Scientist: The target is a DUF736 family protein: MSQIGSFTLSNDGTYTGTIKTLAIDAKARLVPSDPAATSDKAPDLRVIVSGVEIGAAWRRTSKEDRTYHSAKLDDPSFSAPIYANLFEGDDGKYALIWSR

The starting nanobody, numbered sequentially, is: QVQLVESGGGLVQAGGSLRLACIASGRTSILKAMAWFRQAPGKEREFVAAISLTTGRTYYGESVKGRFTISRDNAKNTVYLQMNRLKPEDTAVYFCAAREFDVLVYDNEELYGFWGQGTQVTVSS

Predicted starting complex, target first:
């Protein structure tokens, strides 16, 4: 488990920050999905890195009844998809935590 | 590297108390949270308690809330679990866990990267 990103949430529901791994070191945004295109299984957020949509995130609820997002990042430049969770931290920012 | 060593386990009669300690060593300055989990034979590992090393906030599983108290020392190298009014169902191996990031989800064992070997707590009726 490691933190690969740090984000600040704006009033419009967009998370803005950075993602840093060996393959990525870039500005990133997690942007609310278009409500008009939403299906039951549609993601809640789209993941935009350097202007390229590379992933999506789905809202989840922890056992402590806290909301978080489960994210999948996948791009032809990756050797494998990156799975991570976006959690609220104690400092009011949001941490993107990578898991295997 | 971070190593965690638990102590204070043992045999106690129902209604009694025990105090567990978890001492962290190595690169302990990277730690942001520490927690206790427990596992009874044949059961899944269960969240017991956690403490944020940055804020001092504490979190408890429902089965232990009001009976158990987690605390830390001033150096943030050691956490304690004070267990009061112990019941036979508290019998388990108690594991100390730690992690290097500060998020508000504490009951997910997959978020903890460092684990102790465990200490046995047995509560007799």
């Amino acid at each position: 488990m490691s933190q690969i990103g740090s984000f600040t949430l704006s009033n419009d529901g967009t998370y803005t920050g950075t993602i840093k791994t060996l393959a990525i070191d870039a500005k990133a945004r997690l942007v609310p999905s278009d409500p008009a295109a939403t299906s039951d299984k549609a993601p809640d957020l789209r993941v935009i890195v350097s202007g390229v949509e590379i992933g999506a995130a789905w809202r989840r609820t922890s056992k402590e009844d806290r909301t978080y997002h489960s994210a999948k990042l996948d791009d032809p430049s990756f050797s494998a998809p990156i799975y991570a969770n976006l959690f609220e931290g104690d400092d009011g920012k949001y941490a993107l935590i990578w898991s295997r | 590297q971070v190593q965690l060593v638990e102590s204070g386990g043992g045999l106690v009669q129902a209604g009694g108390s025990l105090r567990l300690a978890c001492i962290a060593s190595g690169r302990t300055s990277i730690l942001k949270a520490m927690a206790w989990f427990r596992q009874a034979p044949g059961k899944e590992r269960e969240f017991v308690a956690a403490i944020s090393l940055t804020t001092g906030r504490t979190y408890y599983g429902e089965s232990v809330k009001g009976r158990f108290t987690i605390s830390r020392d001033n150096a943030k190298n050691t956490v304690y679990l004070q267990m009061n009014r112990l019941k036979p169902e508290d019998t388990a191996v108690y594991f100390c866990a730690a992690r290097e990031f500060d998020v508000l989800v504490y009951d997910n064992e997959e978020l903890y990267g460092f684990w102790g070997q465990g200490t046995q707590v047995t509560v007799s009726s």

Colleague: All structures here are modeled, and each verdict on binding is a prediction from a computed interface score, not a measurement.

Scientist: The first mutant combines Y59R in the nanobody's CDR2 with D102Y in CDR3. What do those positions touch?

Colleague: Y59 grazes target E64 and D90, while D102 rests against D90, acid beside acid. The mutant is inferior by the score. It has no reliable pose, so neither mutation can be singled out.

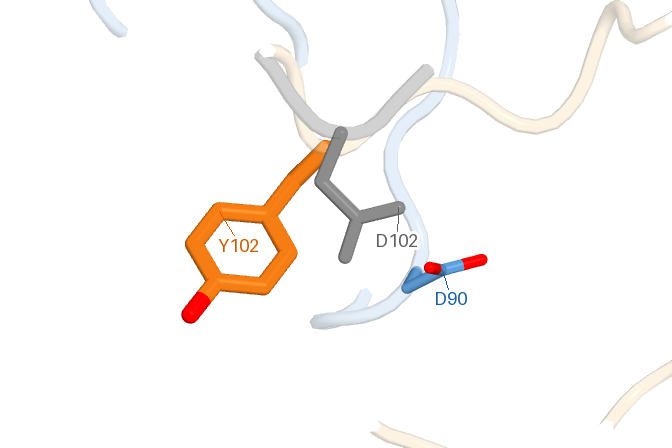
D102Y near target D90, with the old side chain gray, the new one orange and target residues blue. These views use one predicted model apiece and draw its polar contacts as dashes; only those that persist from model to model count as bonds in the text.

Scientist: What about L104Y with V105I, both in CDR3?

Colleague: L104 lies against target R66, E88, G89 and D90, with a backbone hydrogen bond to E88. V105 contacts target S62 and F87. This pair is inferior to the parent, with no dependable placement. Both side chains grow, so crowding is possible.

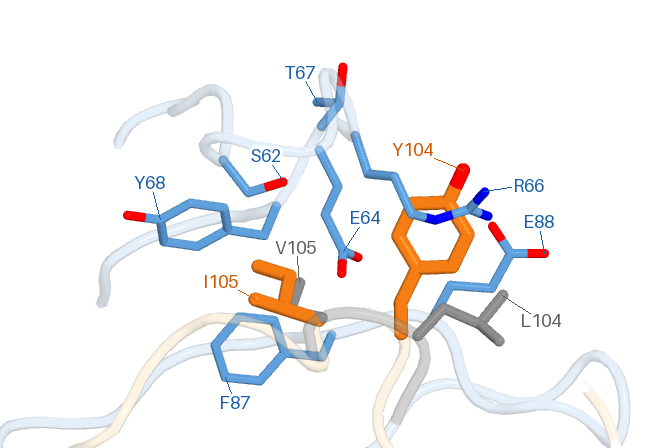
L104Y and V105I laid onto the parent's pose, with target S62, E64, R66, Y68, F87 and E88.

Scientist: And Y59K with D102N?

Colleague: Again, Y59 only brushes the target and D102 sits by its acidic D90. By the score this mutant is superior, and becomes the parent. K59 forms a salt bridge with target E64, and N102 hydrogen-bonds to D90's backbone. Adding an attraction or removing a repulsion could each explain the gain.

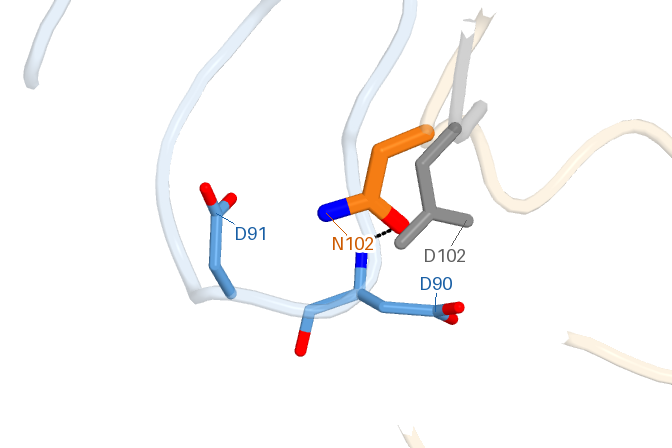
D102N beside target D90 and D91.

Scientist: How does T54V with L111V fare?

Colleague: T54 in CDR2 hardly reaches target D90, and L111 in CDR3 sits on target M1 and F87. The result is far inferior, with no trustworthy pose. Valine may be too short at 111, but T54 also loses its hydroxyl.

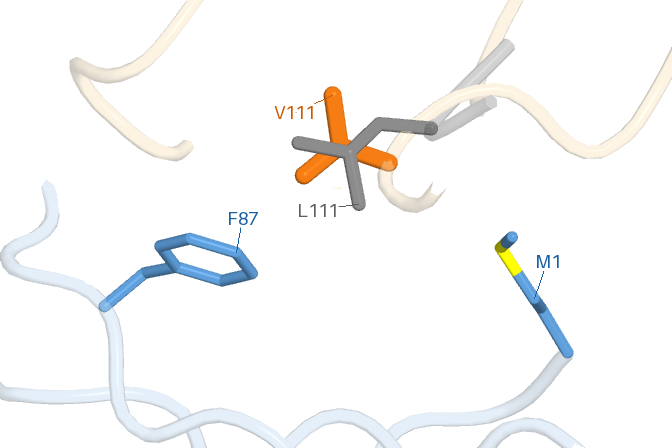
L111V with target M1 and F87.

Scientist: Suppose we pair K59R with L111T?

Colleague: K59 holds the salt bridge to target E64, and L111 covers target M1 and F87. The score rates this inferior, and the pose is uncertain. Arginine keeps the charge, so I suspect the small, polar threonine on a hydrophobic patch, though the two aren't separated.

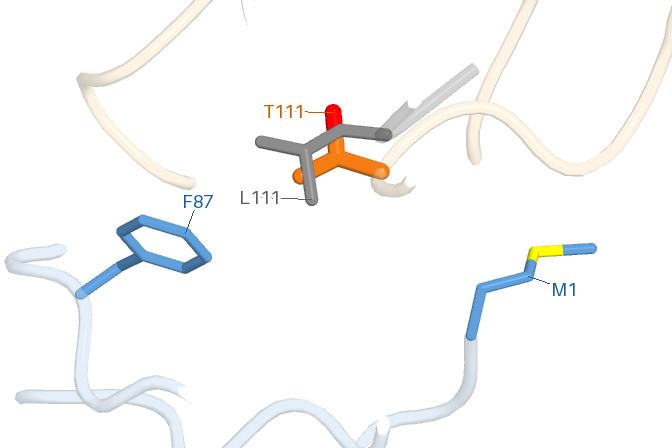
L111T next to target M1 and F87.

Scientist: What does V103M do in CDR3?

Colleague: V103 leans on target F87. Methionine is far inferior by the score. No convincing pose emerges; perhaps this spot needs a compact side chain.

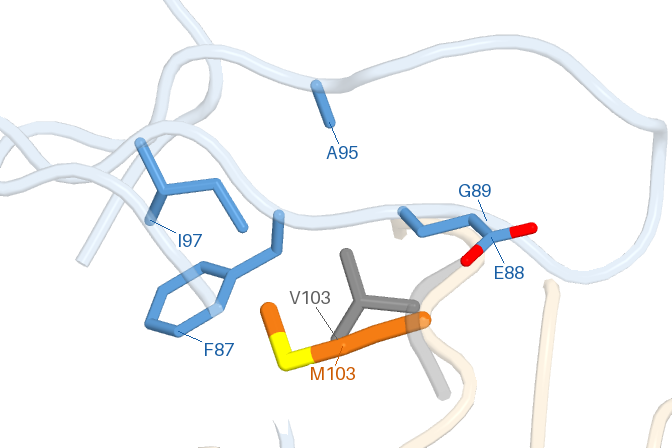
V103M among target F87, E88, G89, A95 and I97.

Scientist: And F101V, in the same loop?

Colleague: F101 spreads over target M1, S2, Q3 and I97. The mutant scores about level with the parent, which stays. Valine keeps only I97, while the nanobody's N102 gains a backbone hydrogen bond to target D90. The ring's extra contacts seem dispensable.

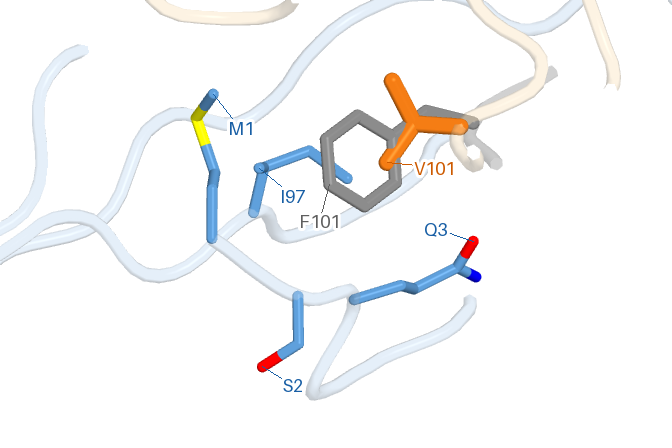
F101V with target M1, S2, Q3 and I97.

Scientist: What happens with R57L in CDR2?

Colleague: R57 makes a salt bridge with target D90. Leucine comes out inferior. It finds no lasting contact, and although the nanobody's T54 and N102 gain hydrogen bonds to D90, they apparently don't make up for the lost charge pair.

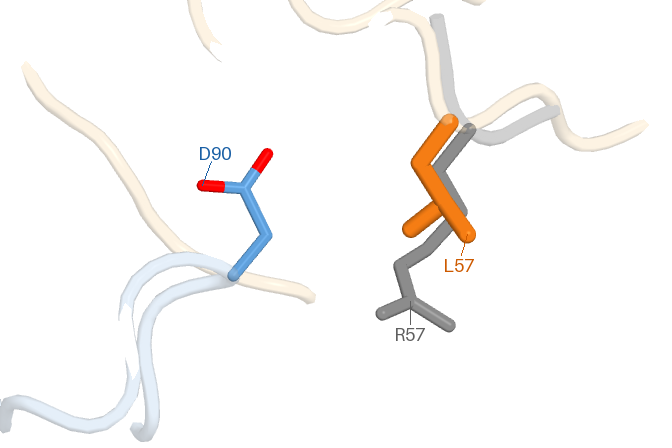
R57L near target D90.

Scientist: How about N108L in CDR3?

Colleague: N108 has no consistent contact with the target. This mutant is superior by the score and is carried forward. L108 settles against target Y68 and F87, probably burying aromatic surface that asparagine left unused. The nanobody also gains contacts from F47 to target E64 and D107 to target S62, though its S52 loses a hydrogen bond to target D90.

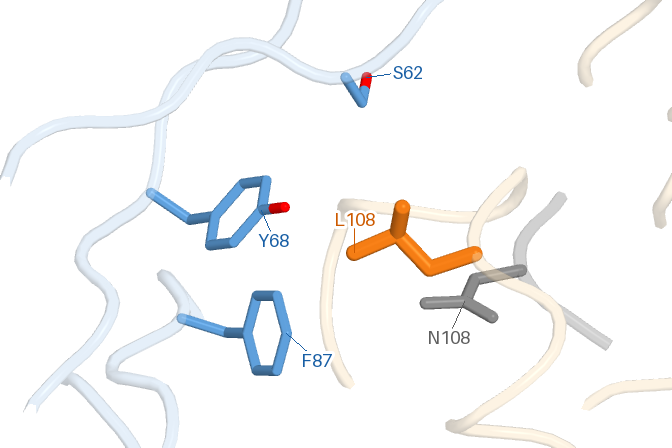
N108L with target S62, Y68 and F87.

Scientist: What does V103M do in this new parent?

Colleague: V103 still rests on target F87. Once more, methionine is far inferior. It does touch F87, but the nanobody's L111 loses target I97. The longer chain may disturb neighboring packing.

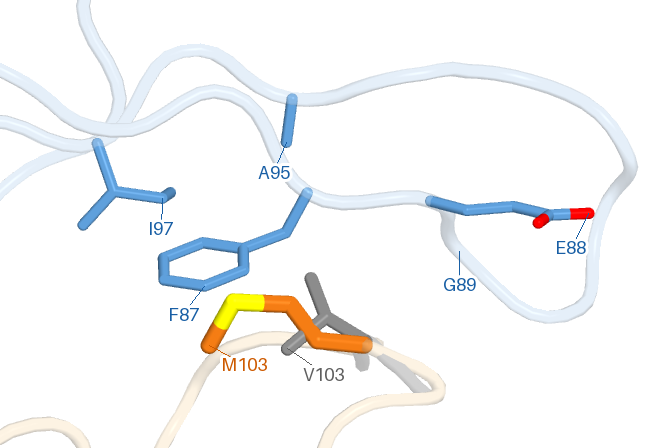
V103M in the new parent, with target F87, E88, G89, A95 and I97.

Scientist: And N102R?

Colleague: N102 lies against target D90 and hydrogen-bonds to it, including backbone to backbone. By the score, arginine is inferior. It keeps the backbone bond and trades the other for a salt bridge with D90. A small, neutral side chain may simply fit better here than a long, charged one.

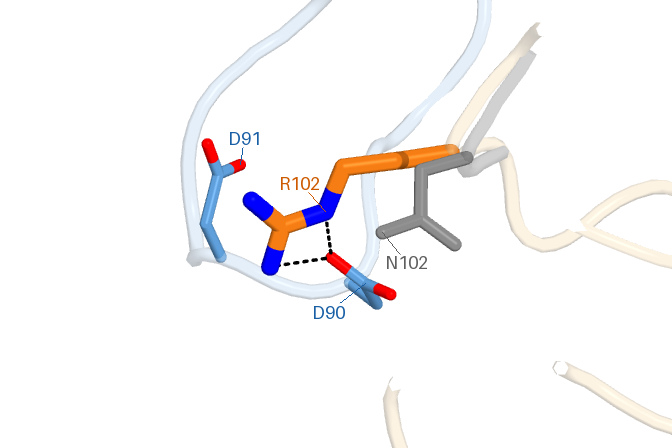
N102R beside target D90 and D91.

Scientist: What about L111F alone?

Colleague: L111 now contacts target F87 and I97. The mutant ranks far inferior, and the model cannot place it with confidence. Phenylalanine is still hydrophobic, so shape is the likelier problem.

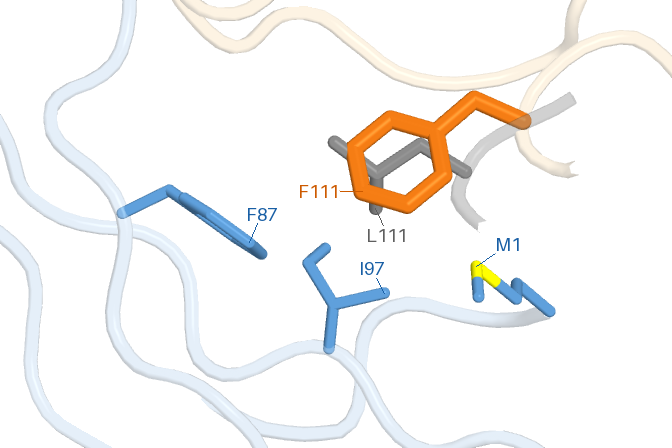
L111F with target M1, F87 and I97.

Scientist: How does L104T compare?

Colleague: L104 lies along target R66, E88, G89 and D90, bonded to E88's backbone. Threonine is inferior by the score. It keeps that bond and adds hydrogen bonds to R66 and E88's backbone, but covers less of the stretch. Leucine's packing seems worth more than those polar contacts.

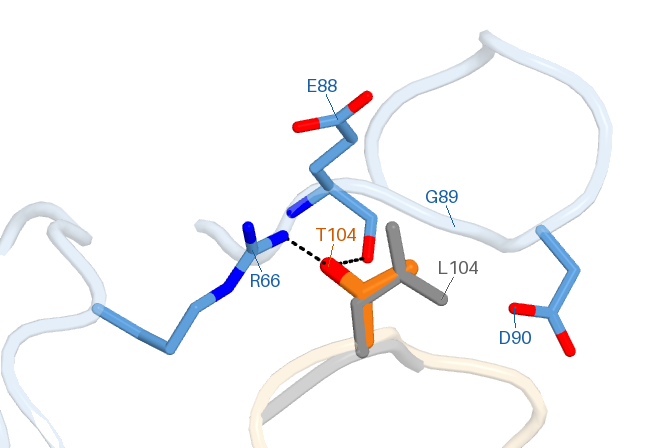
L104T with target R66, E88, G89 and D90.

Scientist: And T55H in CDR2?

Colleague: T55 rests on target D90. The score is essentially unchanged, so the parent stays. Histidine touches the same residue, suggesting some tolerance here, and a salt bridge appears between nanobody E44 and target K63 without evident benefit.

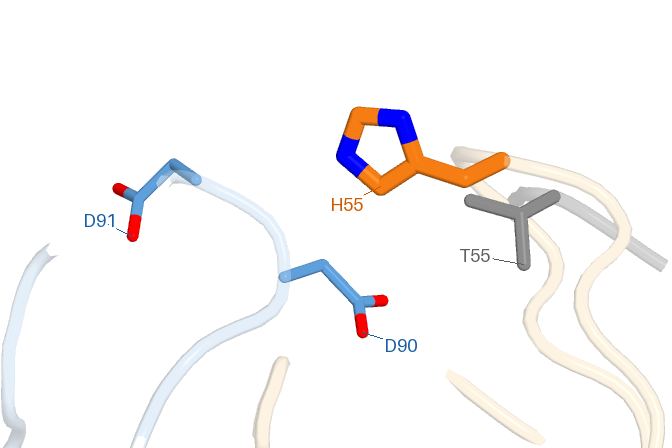
T55H near target D90 and D91.

Scientist: What if K59Y restores the starting tyrosine?

Colleague: In this parent K59 touches target E64, but without the salt bridge. The reversion is superior by the score and becomes the parent. Y59 only skims target R66, so its own contacts don't explain the gain. Elsewhere, the nanobody's framework E44 pairs with target K63, its E62 hydrogen-bonds to target E64, and its V105 reaches target Y68. The nanobody may sit slightly differently.

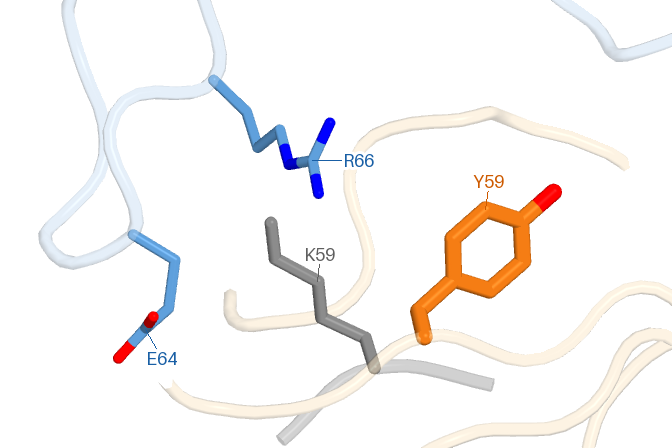
K59Y with target E64 and R66.

Scientist: What does D107E do in CDR3?

Colleague: D107 hydrogen-bonds to target S62 and the backbone of K63 and E64. Glutamate is far inferior. It keeps those bonds, but the nanobody loses the framework links from E44 and E62, plus N102's backbone bond to target D90. The extra methylene plausibly shifts the whole fit.

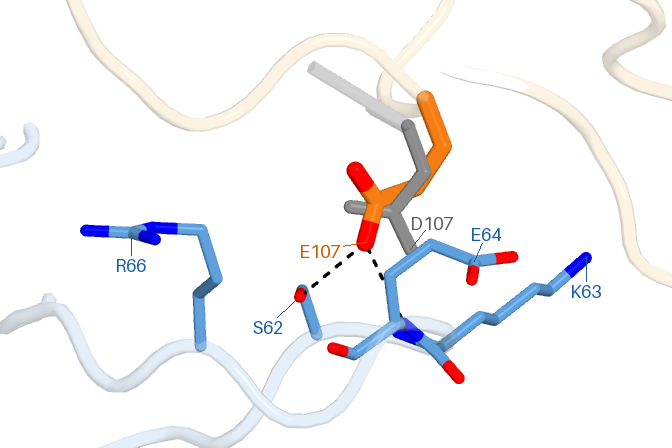
D107E with target S62, K63, E64 and R66.

Scientist: And L104V together with L111I?

Colleague: L104 covers target E88, G89 and D90, and L111 touches target F87. The score puts the pair inferior to the parent. I111 still meets F87, but V104 retains only E88, backbone bond included. Lost coverage would fit the threonine result, though isoleucine may contribute.

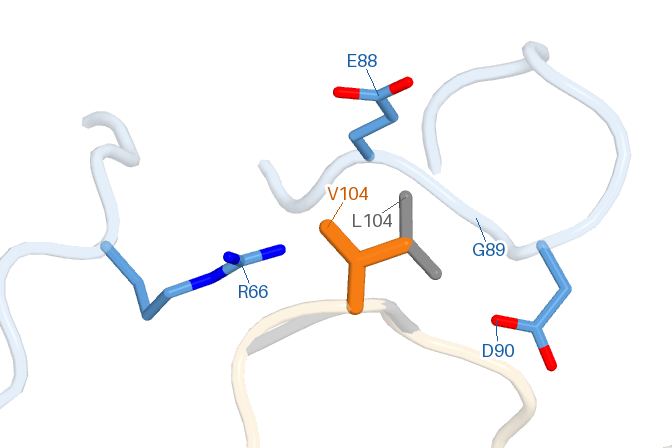
L104V with target R66, E88, G89 and D90.

Scientist: How about Y59L with D107G?

Colleague: Y59 just brushes target R66, while D107 grips the target's S62 to E64 segment. This mutant is far inferior by the score. L59 touches target E64, G107 makes only a backbone bond to it, and the framework contacts from E44, F47 and E62 disappear. Losing aspartate's hydrogen bonds is the likelier cause, but it isn't isolated.

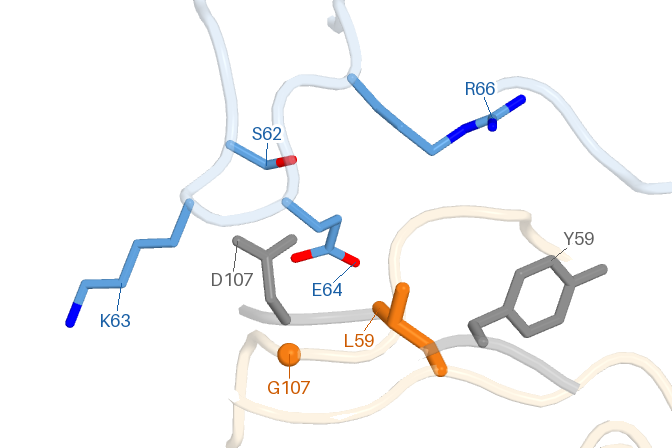
D107G and Y59L with target S62, K63, E64 and R66.

Scientist: And V103I with L104H?

Colleague: V103 sits on target F87, and L104 on target E88 through D90. Together the mutations are far inferior. I103 adds target I97, and H104 adds hydrogen bonds to target D90 and G89's backbone, so the contacts don't explain the drop. Extra bulk at 103 or the cost of burying histidine might.

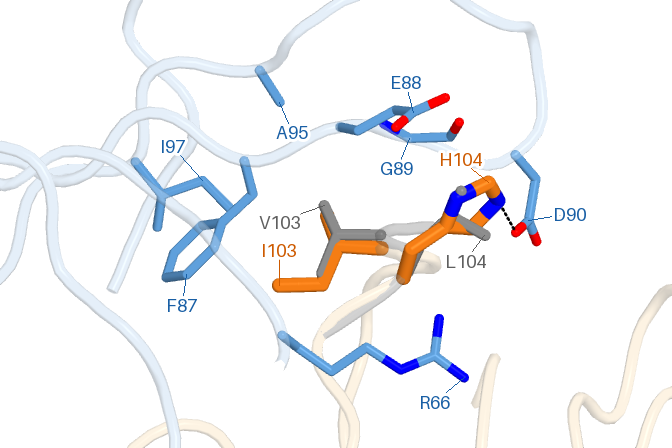
L104H and V103I with target R66, F87, E88, G89, D90, A95 and I97.

Scientist: Which design is best overall?

Colleague: The current parent, carrying D102N and N108L, with tyrosine back at 59: QVQLVESGGGLVQAGGSLRLACIASGRTSILKAMAWFRQAPGKEREFVAAISLTTGRTYYGESVKGRFTISRDNAKNTVYLQMNRLKPEDTAVYFCAAREFNVLVYDLEELYGFWGQGTQVTVSS

It is far superior to the start by the score, and its predicted interface is moderately confident.

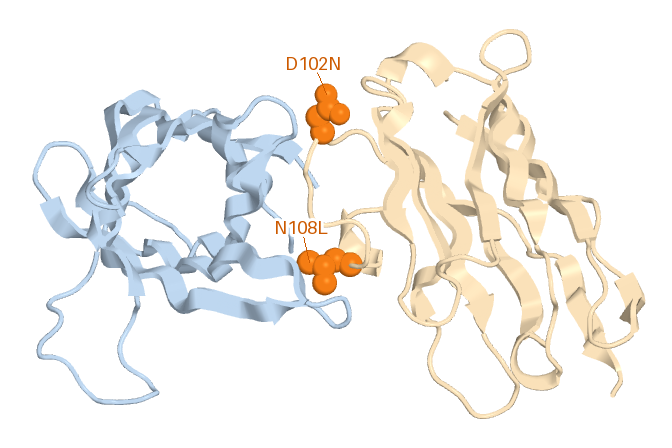
The final complex, target pale blue and nanobody pale orange, with side chains that differ from the start as orange spheres.

Scientist: So what does this target want from a binder?

Colleague: The predictions favor aliphatic CDR3 side chains around target F87 and Y68: valine at 103 and 105, leucine at 108 and 111. They also favor leucine at 104, lying along target E88 to D90 with a backbone bond to E88, and aspartate at 107 to hydrogen-bond the S62 to E64 segment.

Near target D90, they lean toward neutral asparagine at 102 and keeping R57, although its salt bridge is absent from the final model. Tyrosine is preferred to lysine at 59, and positions 55 and 101 look more forgiving.

They argue against methionine at 103, phenylalanine at 111, arginine at 102, glutamate at 107, and trading the packing at 104 for hydrogen bonds. On this surface, side-chain size and shape appear to matter more than added polar contacts.